Side-chain chemistry of a nanobody against a phasin domain

A largely helical surface that mixes charged and nonpolar side chains poses a chemical problem. Burying nonpolar groups is favorable, but covering the charges beside them strips away water, a cost the binder must repay with well-placed polar partners. The target here is a phasin domain-containing protein from Alphaproteobacteria, possibly a single domain of it, and the binder is a nanobody. All structures and effects come from computation, and none has experimental confirmation.

Target sequence: MIDDIENMPNGDVAVQRNLRRSFSGLRDILTRLPEDRMMEAELVAEQSKAFLETASQSRVNQTMIRSASAGLRQAAERLDDVAPRVLELCRQITDQVE

Starting nanobody: QVQLQESGGGLVQAGGSLRLSCAVSGSVFSIYTMDWYRQAPGKQRELVASLPGYGNPKYADSVKGRFTITRDNAKNTVYLQMNSLKPEDTAVYYCHAKPDELFGSPGDPDYWGQGTQVTVSS

Structure prediction before any mutation:
Amino acid sequence: MIDDIENMPNGDVAVQRNLRRSFSGLRDILTRLPEDRMMEAELVAEQSKAFLETASQSRVNQTMIRSASAGLRQAAERLDDVAPRVLELCRQITDQVE
Amino acid sequence: QVQLQESGGGLVQAGGSLRLSCAVSGSVFSIYTMDWYRQAPGKQRELVASLPGYGNPKYADSVKGRFTITRDNAKNTVYLQMNSLKPEDTAVYYCHAKPDELFGSPGDPDYWGQGTQVTVSS
Repeated sequence: MIDDIENMPNGDVAVQRNLRRSFSGLRDILTRLPEDRMMEAELVAEQSKAFLETASQSRVNQTMIRSASAGLRQAAERLDDVAPRVLELCRQITDQVE
Repeated sequence: QVQLQESGGGLVQAGGSLRLSCAVSGSVFSIYTMDWYRQAPGKQRELVASLPGYGNPKYADSVKGRFTITRDNAKNTVYLQMNSLKPEDTAVYYCHAKPDELFGSPGDPDYWGQGTQVTVSS
């Protein structure tokens, strides 16, 4: 995952640092959610991986990035009732790349 | 809070195969790096295979091409498929979890299973 951040088409040092900070914050929240929200937390984690894999491709275009961004944000919205910070962090993540 | 339970060990003849399983409970499975370690009698515990929550698996040179680590997120389970087993693969195999490098922070705990014995006879 960290190697994927370094390989992103628009990845400079500041972008990489901001992404790592945002993912660390995301982990802190997701791991503290109640057990009955673990499926939603897993979806956010899986969509985070899909986003990074997409954004790190050498032939990525804006349609692909917007689609992966939408998937991650939609997963995050499912947790707005108990953890609205998740969506805030996911927006920060996707804004760094879009 | 993360609990790990290994299964699938046993006695097998050289050239045979085993599949180890590690059931994981108590946390968001997808953010952990899942590892298999092994420890032969009188030796230090060594990393065998590592599967980050996101990214490609890594293997010790001694097992490349013979062992495969996979995960099933729907079952919260990690597997080690061991093919072409050799007597030198005899060891206690341990499942291990830690937050992966992207999601981890200093001082985060890691978690160990109790181990499962694999014995490969010649």

Residues are numbered sequentially along each chain, not by an antibody convention. Each mutant is compared with the running best, initially the starting design, which has no reliably modelled binding mode.

Modeling suggests that, upon S30R in CDR1, the binder loses affinity. The edit replaces a small hydroxyl side chain with a long cationic one, but neither version docks convincingly, so contacts cannot explain the loss.

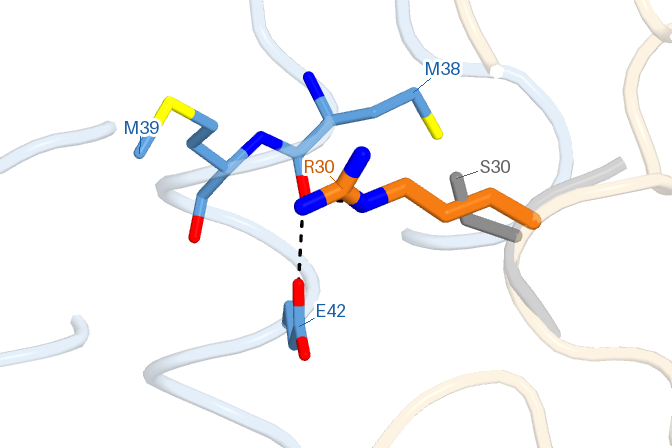
The S30R edit near target Met38, Met39 and Glu42, with the old side chain gray, the new one orange and target residues blue. The close-ups each come from a single predicted structure, whose polar contacts are dashed; some don't hold up in repeat predictions, and the text doesn't count them.

If the binder takes on S105P in CDR3, its predicted engagement is impaired. Proline removes a hydroxyl and constrains the backbone, although with the placement still uncertain, neither change can be blamed.

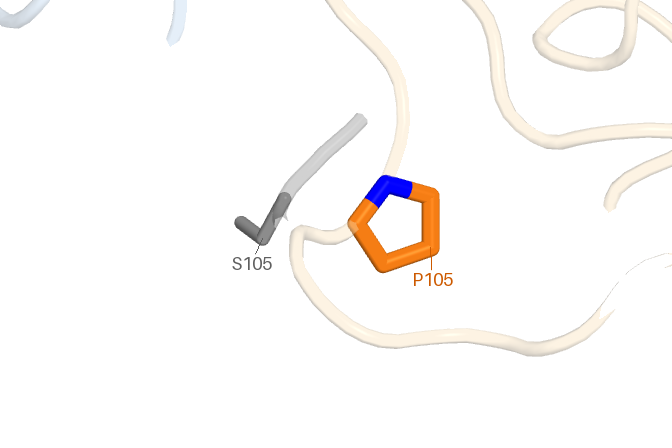
The S105P edit, with no target residue close enough to draw.

The prediction is that V28A, in CDR1, weakens binding. Alanine offers less nonpolar surface than valine, but again there is no dependable complex to interpret. The starting design remains the running best.

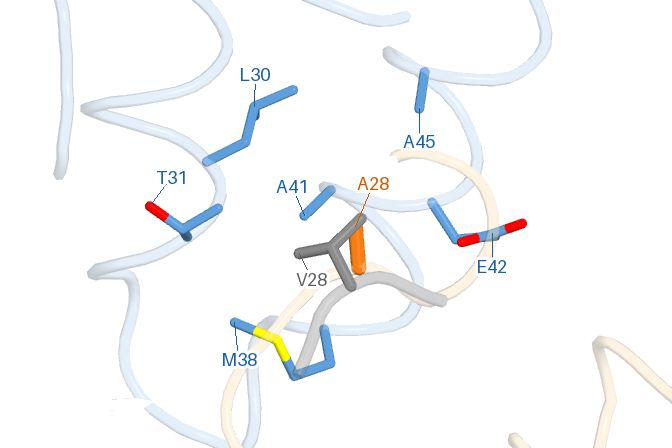
The V28A edit near target Leu30, Met38, Ala41 and Glu42.

With M34V, at the end of CDR1, the binder is predicted to bind more tightly. A credible binding mode now emerges, yet Val34 makes no consistent contact with the target. This position usually faces the nanobody core, so the shorter, branched side chain may act indirectly by setting the loop's shape. This mutant becomes the running best.

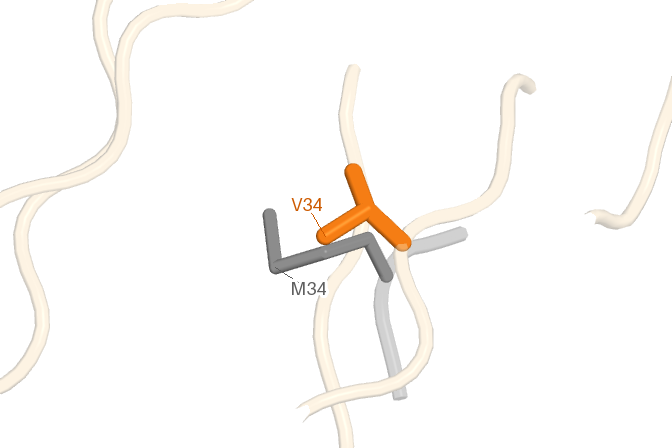
The M34V edit, with no target residue close enough to draw.

Modeling suggests that, upon G53E in CDR2, the binder loses much of its affinity. Gly53 only grazes target Lys49, and glutamate might seem a natural partner for that charge. Instead the mutant has no reliable placement, a result this light contact does not explain.

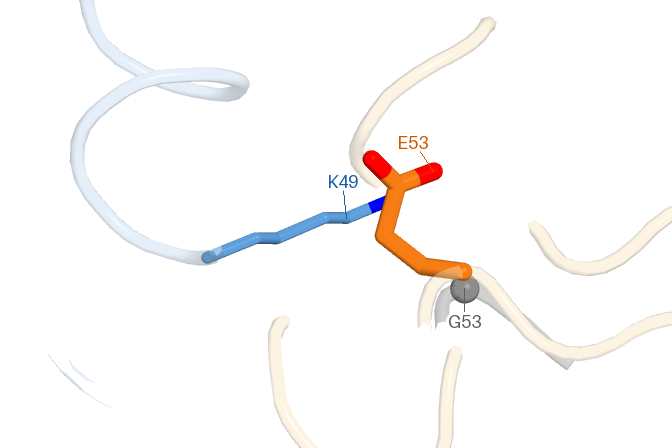
The G53E edit, overlaid on the earlier pose beside target Lys49.

If the binder takes on V28T, its modelled engagement is severely impaired. Val28 rests against target Leu30, Met38, Ala41 and Glu42, whereas the threonine mutant no longer docks convincingly. Threonine has nearly the shape of valine but trades a methyl for a hydroxyl. Together with the alanine result, this suggests that the patch needs both bulk and nonpolar character.

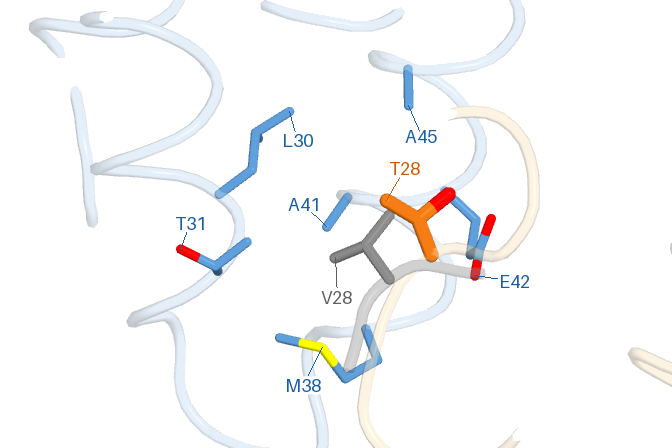
The V28T edit, overlaid on the earlier pose near target Leu30, Met38, Ala41 and Glu42.

The edit S30G is expected to weaken binding. Ser30 makes backbone hydrogen bonds to target Glu42 and Lys49, and its hydroxyl also bonds to Glu42. Glycine lacks that hydroxyl and loosens the backbone, and the binding mode becomes uncertain. Since arginine also fares worse here, a small hydrogen-bonding side chain seems the best fit.

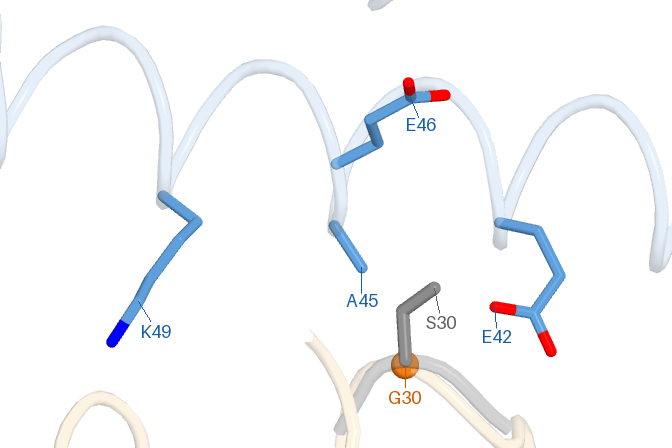
The S30G edit near target Glu42, Ala45, Glu46 and Lys49.

With E101R in CDR3, the binder is predicted to bind about as tightly as before. Glu101 lies against target Met1 and close to the like charge of Asp3, whereas Arg101 forms a salt bridge with target Asp4. Meanwhile binder Ser105 loses its hydrogen bond to target Ser24, which may offset the better charge pairing. The edit is not kept.

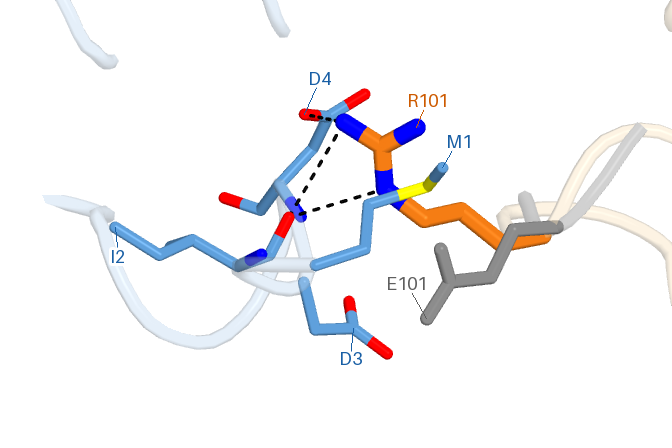
The E101R edit near target Met1, Ile2, Asp3 and Asp4.

Modeling suggests that, upon G53S/L102E, in CDR2 and CDR3 respectively, affinity falls sharply. Gly53 only brushes target Lys49, while Leu102 nestles against target Phe23, Lys49 and Leu52. The mutant has no dependable binding mode. Burying a carboxylate among nonpolar groups is a plausible cause, but the effects of the two edits cannot be separated.

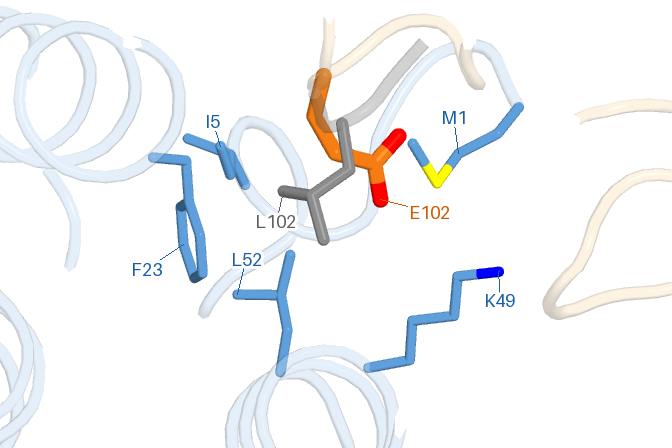
The L102E edit, overlaid on the earlier pose near target Phe23, Lys49 and Leu52.

If the binder takes on G53E/P99I, again in CDR2 and CDR3, its predicted engagement is enhanced. Glu53 now lies along target Lys49 and forms a salt bridge with it, while Ile99, like the proline before it, only skims target Arg27. Binder Leu102 gains contact with target Ile5, and binder Ile31 loses its packing against Arg27. Because G53E alone does so poorly on the same background, the glutamate's value evidently depends on position 99, perhaps because removing proline lets CDR3 adjust. Both edits enter the running best.

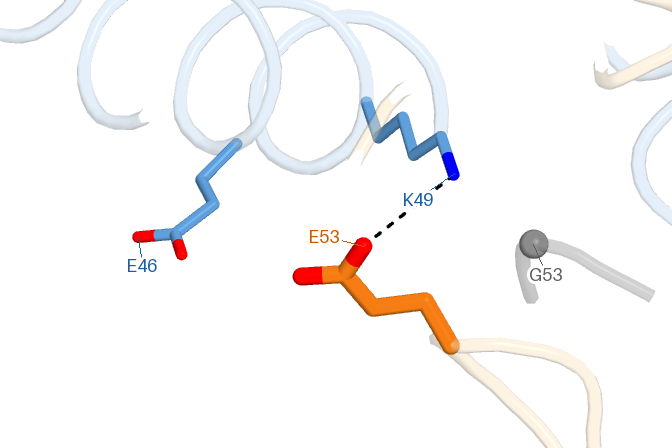
The G53E edit near target Glu46 and Lys49.

The prediction is that I31E, in CDR1, greatly weakens binding. Ile31 lightly touches target Arg27, Thr31, Ala45 and Lys49, and with glutamate the complex is no longer well defined. Despite the positive charges nearby, this spot probably lies too far from water to accommodate a carboxylate.

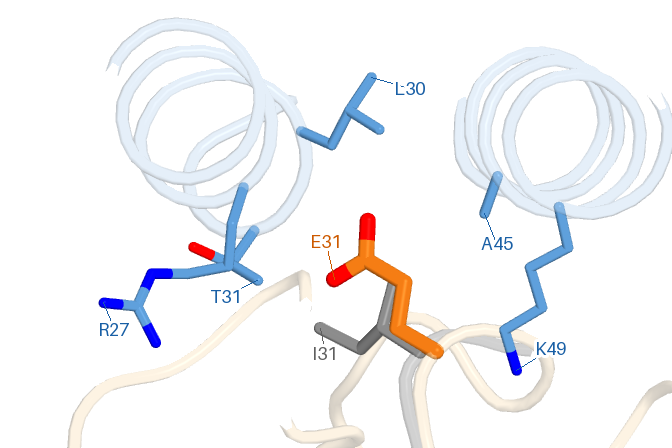
The I31E edit, overlaid on the earlier pose near target Arg27, Thr31, Ala45 and Lys49.

With G104S in CDR3, the binder is predicted to bind far more tightly. Gly104 makes glancing contact with target Arg27 and Ser104 with target Ser24, while binder Ile31 regains its packing against Arg27. These modest changes hardly account for so large a gain, and serine may instead help by restricting a flexible loop. The edit joins the running best.

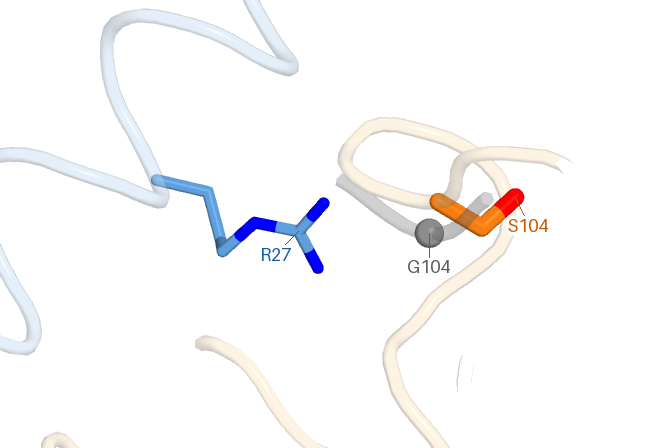
The G104S edit near target Arg27.

Modeling suggests that, upon E53V, the binder loses affinity. Valine still lies against target Lys49 but cannot form the salt bridge of Glu53. With isoleucine at binder position 99, the charge pair thus appears to add something beyond packing, and glutamate stays.

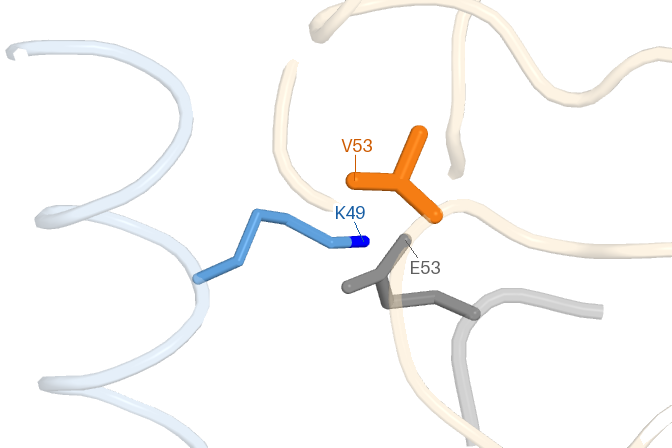
The E53V edit beside target Lys49.

If the binder takes on L102I, its modelled engagement improves. Leu102 contacts target Ile5, Phe23, Ser48, Lys49 and Leu52, whereas Ile102 keeps only Lys49 and Leu52. Binder Ser30 also gains packing against target Ala45. The narrower footprint does not itself explain the gain, though a side chain branched nearer the backbone may seat the loops better. This mutant becomes the running best.

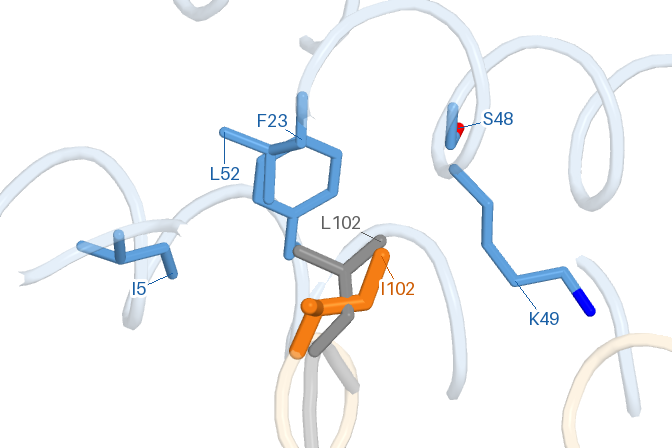
The L102I edit near target Ile5, Phe23, Ser48, Lys49 and Leu52.

The edit I31L is expected to leave binding essentially unchanged. Leucine keeps the contacts of Ile31 with target Arg27 and Ala45 and also reaches Leu30. Binder Tyr54 gains contact with target Asp4, while binder Phe103 loses target Ala45. Given the glutamate result, nonpolar character seems to matter more here than exact shape. Isoleucine is retained.

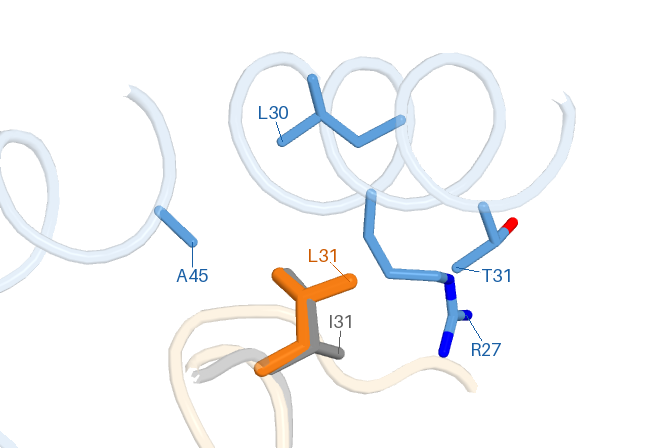
The I31L edit near target Arg27, Leu30, Thr31 and Ala45.

With F103R in CDR3, the binder is predicted to bind far less tightly. Phe103 sits among target Phe23, Arg27, Ala45, Ser48 and Lys49, and the arginine mutant cannot be placed with confidence. The edit removes an aromatic ring and introduces a positive charge where the target already has two, and either change could be costly.

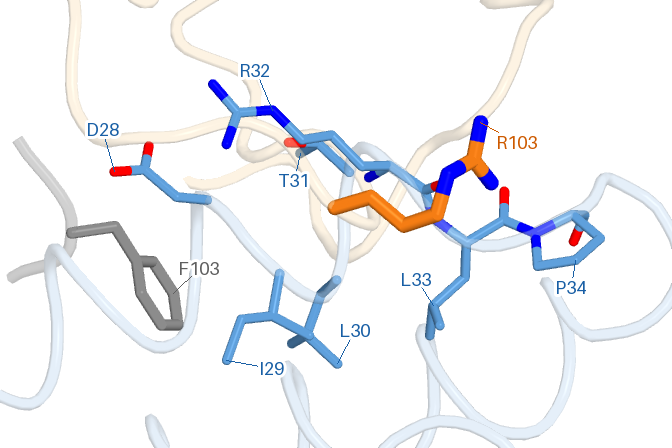
The F103R edit, overlaid on the earlier pose near target Asp28 to Pro34.

Modeling suggests that, upon the reversion I99P, the binder loses much of its affinity. Ile99 by now packs against target Arg27, whereas proline only grazes target Lys49 and the binder shifts position. Binder Ser30 loses target Ala45, binder Phe103 loses target Ser48, and binder Glu101 moves away from target Asp3. This edit isolates position 99 and supports the inference that isoleucine helps hold the wider interface in register.

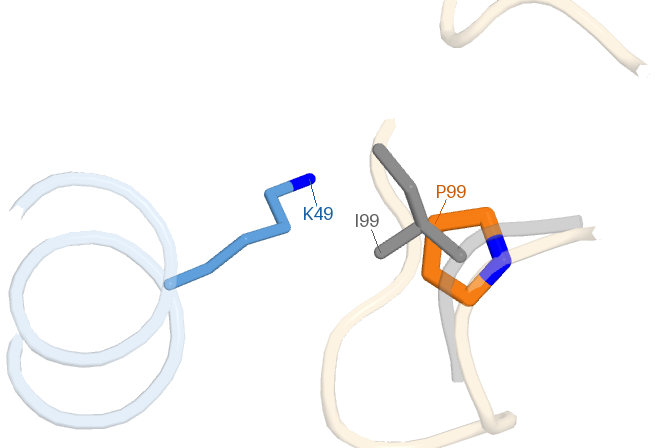
The I99P edit near target Lys49, with the old binder overlaid on the new pose.

If the binder takes on E53V, now with Ile102 present, its predicted engagement is impaired. Valine again keeps the packing against target Lys49 and gives up the salt bridge. New contacts from binder Ile31 to target Leu30 and from binder Tyr54 to target Asp4 apparently do not compensate, and the edit is not kept.

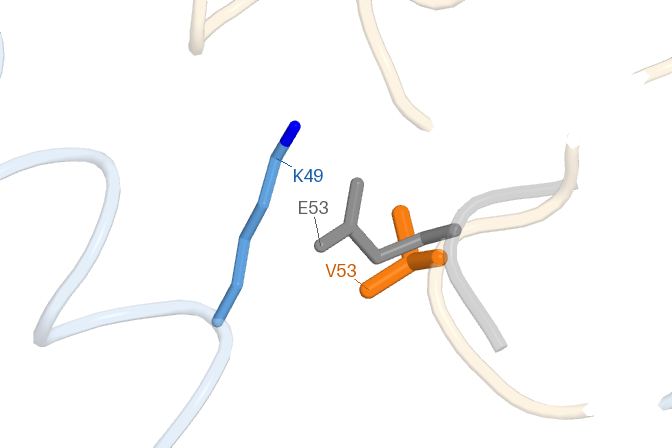
The E53V edit beside target Lys49.

The best design overall carries M34V/G53E/P99I/L102I/G104S. It has a confidently modelled interface and is predicted to bind far better than the starting nanobody.

Final nanobody: QVQLQESGGGLVQAGGSLRLSCAVSGSVFSIYTVDWYRQAPGKQRELVASLPEYGNPKYADSVKGRFTITRDNAKNTVYLQMNSLKPEDTAVYYCHAKIDEIFSSPGDPDYWGQGTQVTVSS

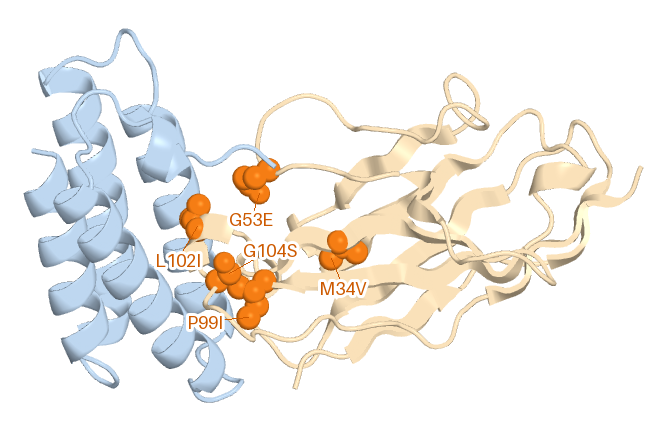
The final complex, with the target pale blue, the binder pale orange and side chains that differ from the start as orange spheres.

The predictions favor a binder that sets nonpolar side chains against this target's helices and pairs the charges around them. In CDR1, that means Val28 on the patch around target Leu30 and Met38, Ser30 hydrogen bonding to target Glu42, Glu46 and Lys49, and isoleucine or leucine at position 31. In CDR3, it means Ile99 against target Arg27, Ile102 against target Lys49 and Leu52, and an aromatic Phe103 beside target Phe23. Binder Val34 and Ser104 are also favored, probably for their influence on loop shape.

Target Lys49 is best met by binder Glu53, provided Ile99 accompanies it. The final model also has binder Tyr54 against Lys49, binder Ser105 hydrogen bonding to target Ser24 and Arg27, and binder Asp108 paired with Arg27, although no edit isolates these contacts. Binder position 101 tolerates either charge. The predictions disfavor a smaller or polar residue at binder position 28, glycine or arginine at 30, proline at 99 or 105, and charge at the packing positions 31, 103 and probably 102, even where an opposite charge lies nearby.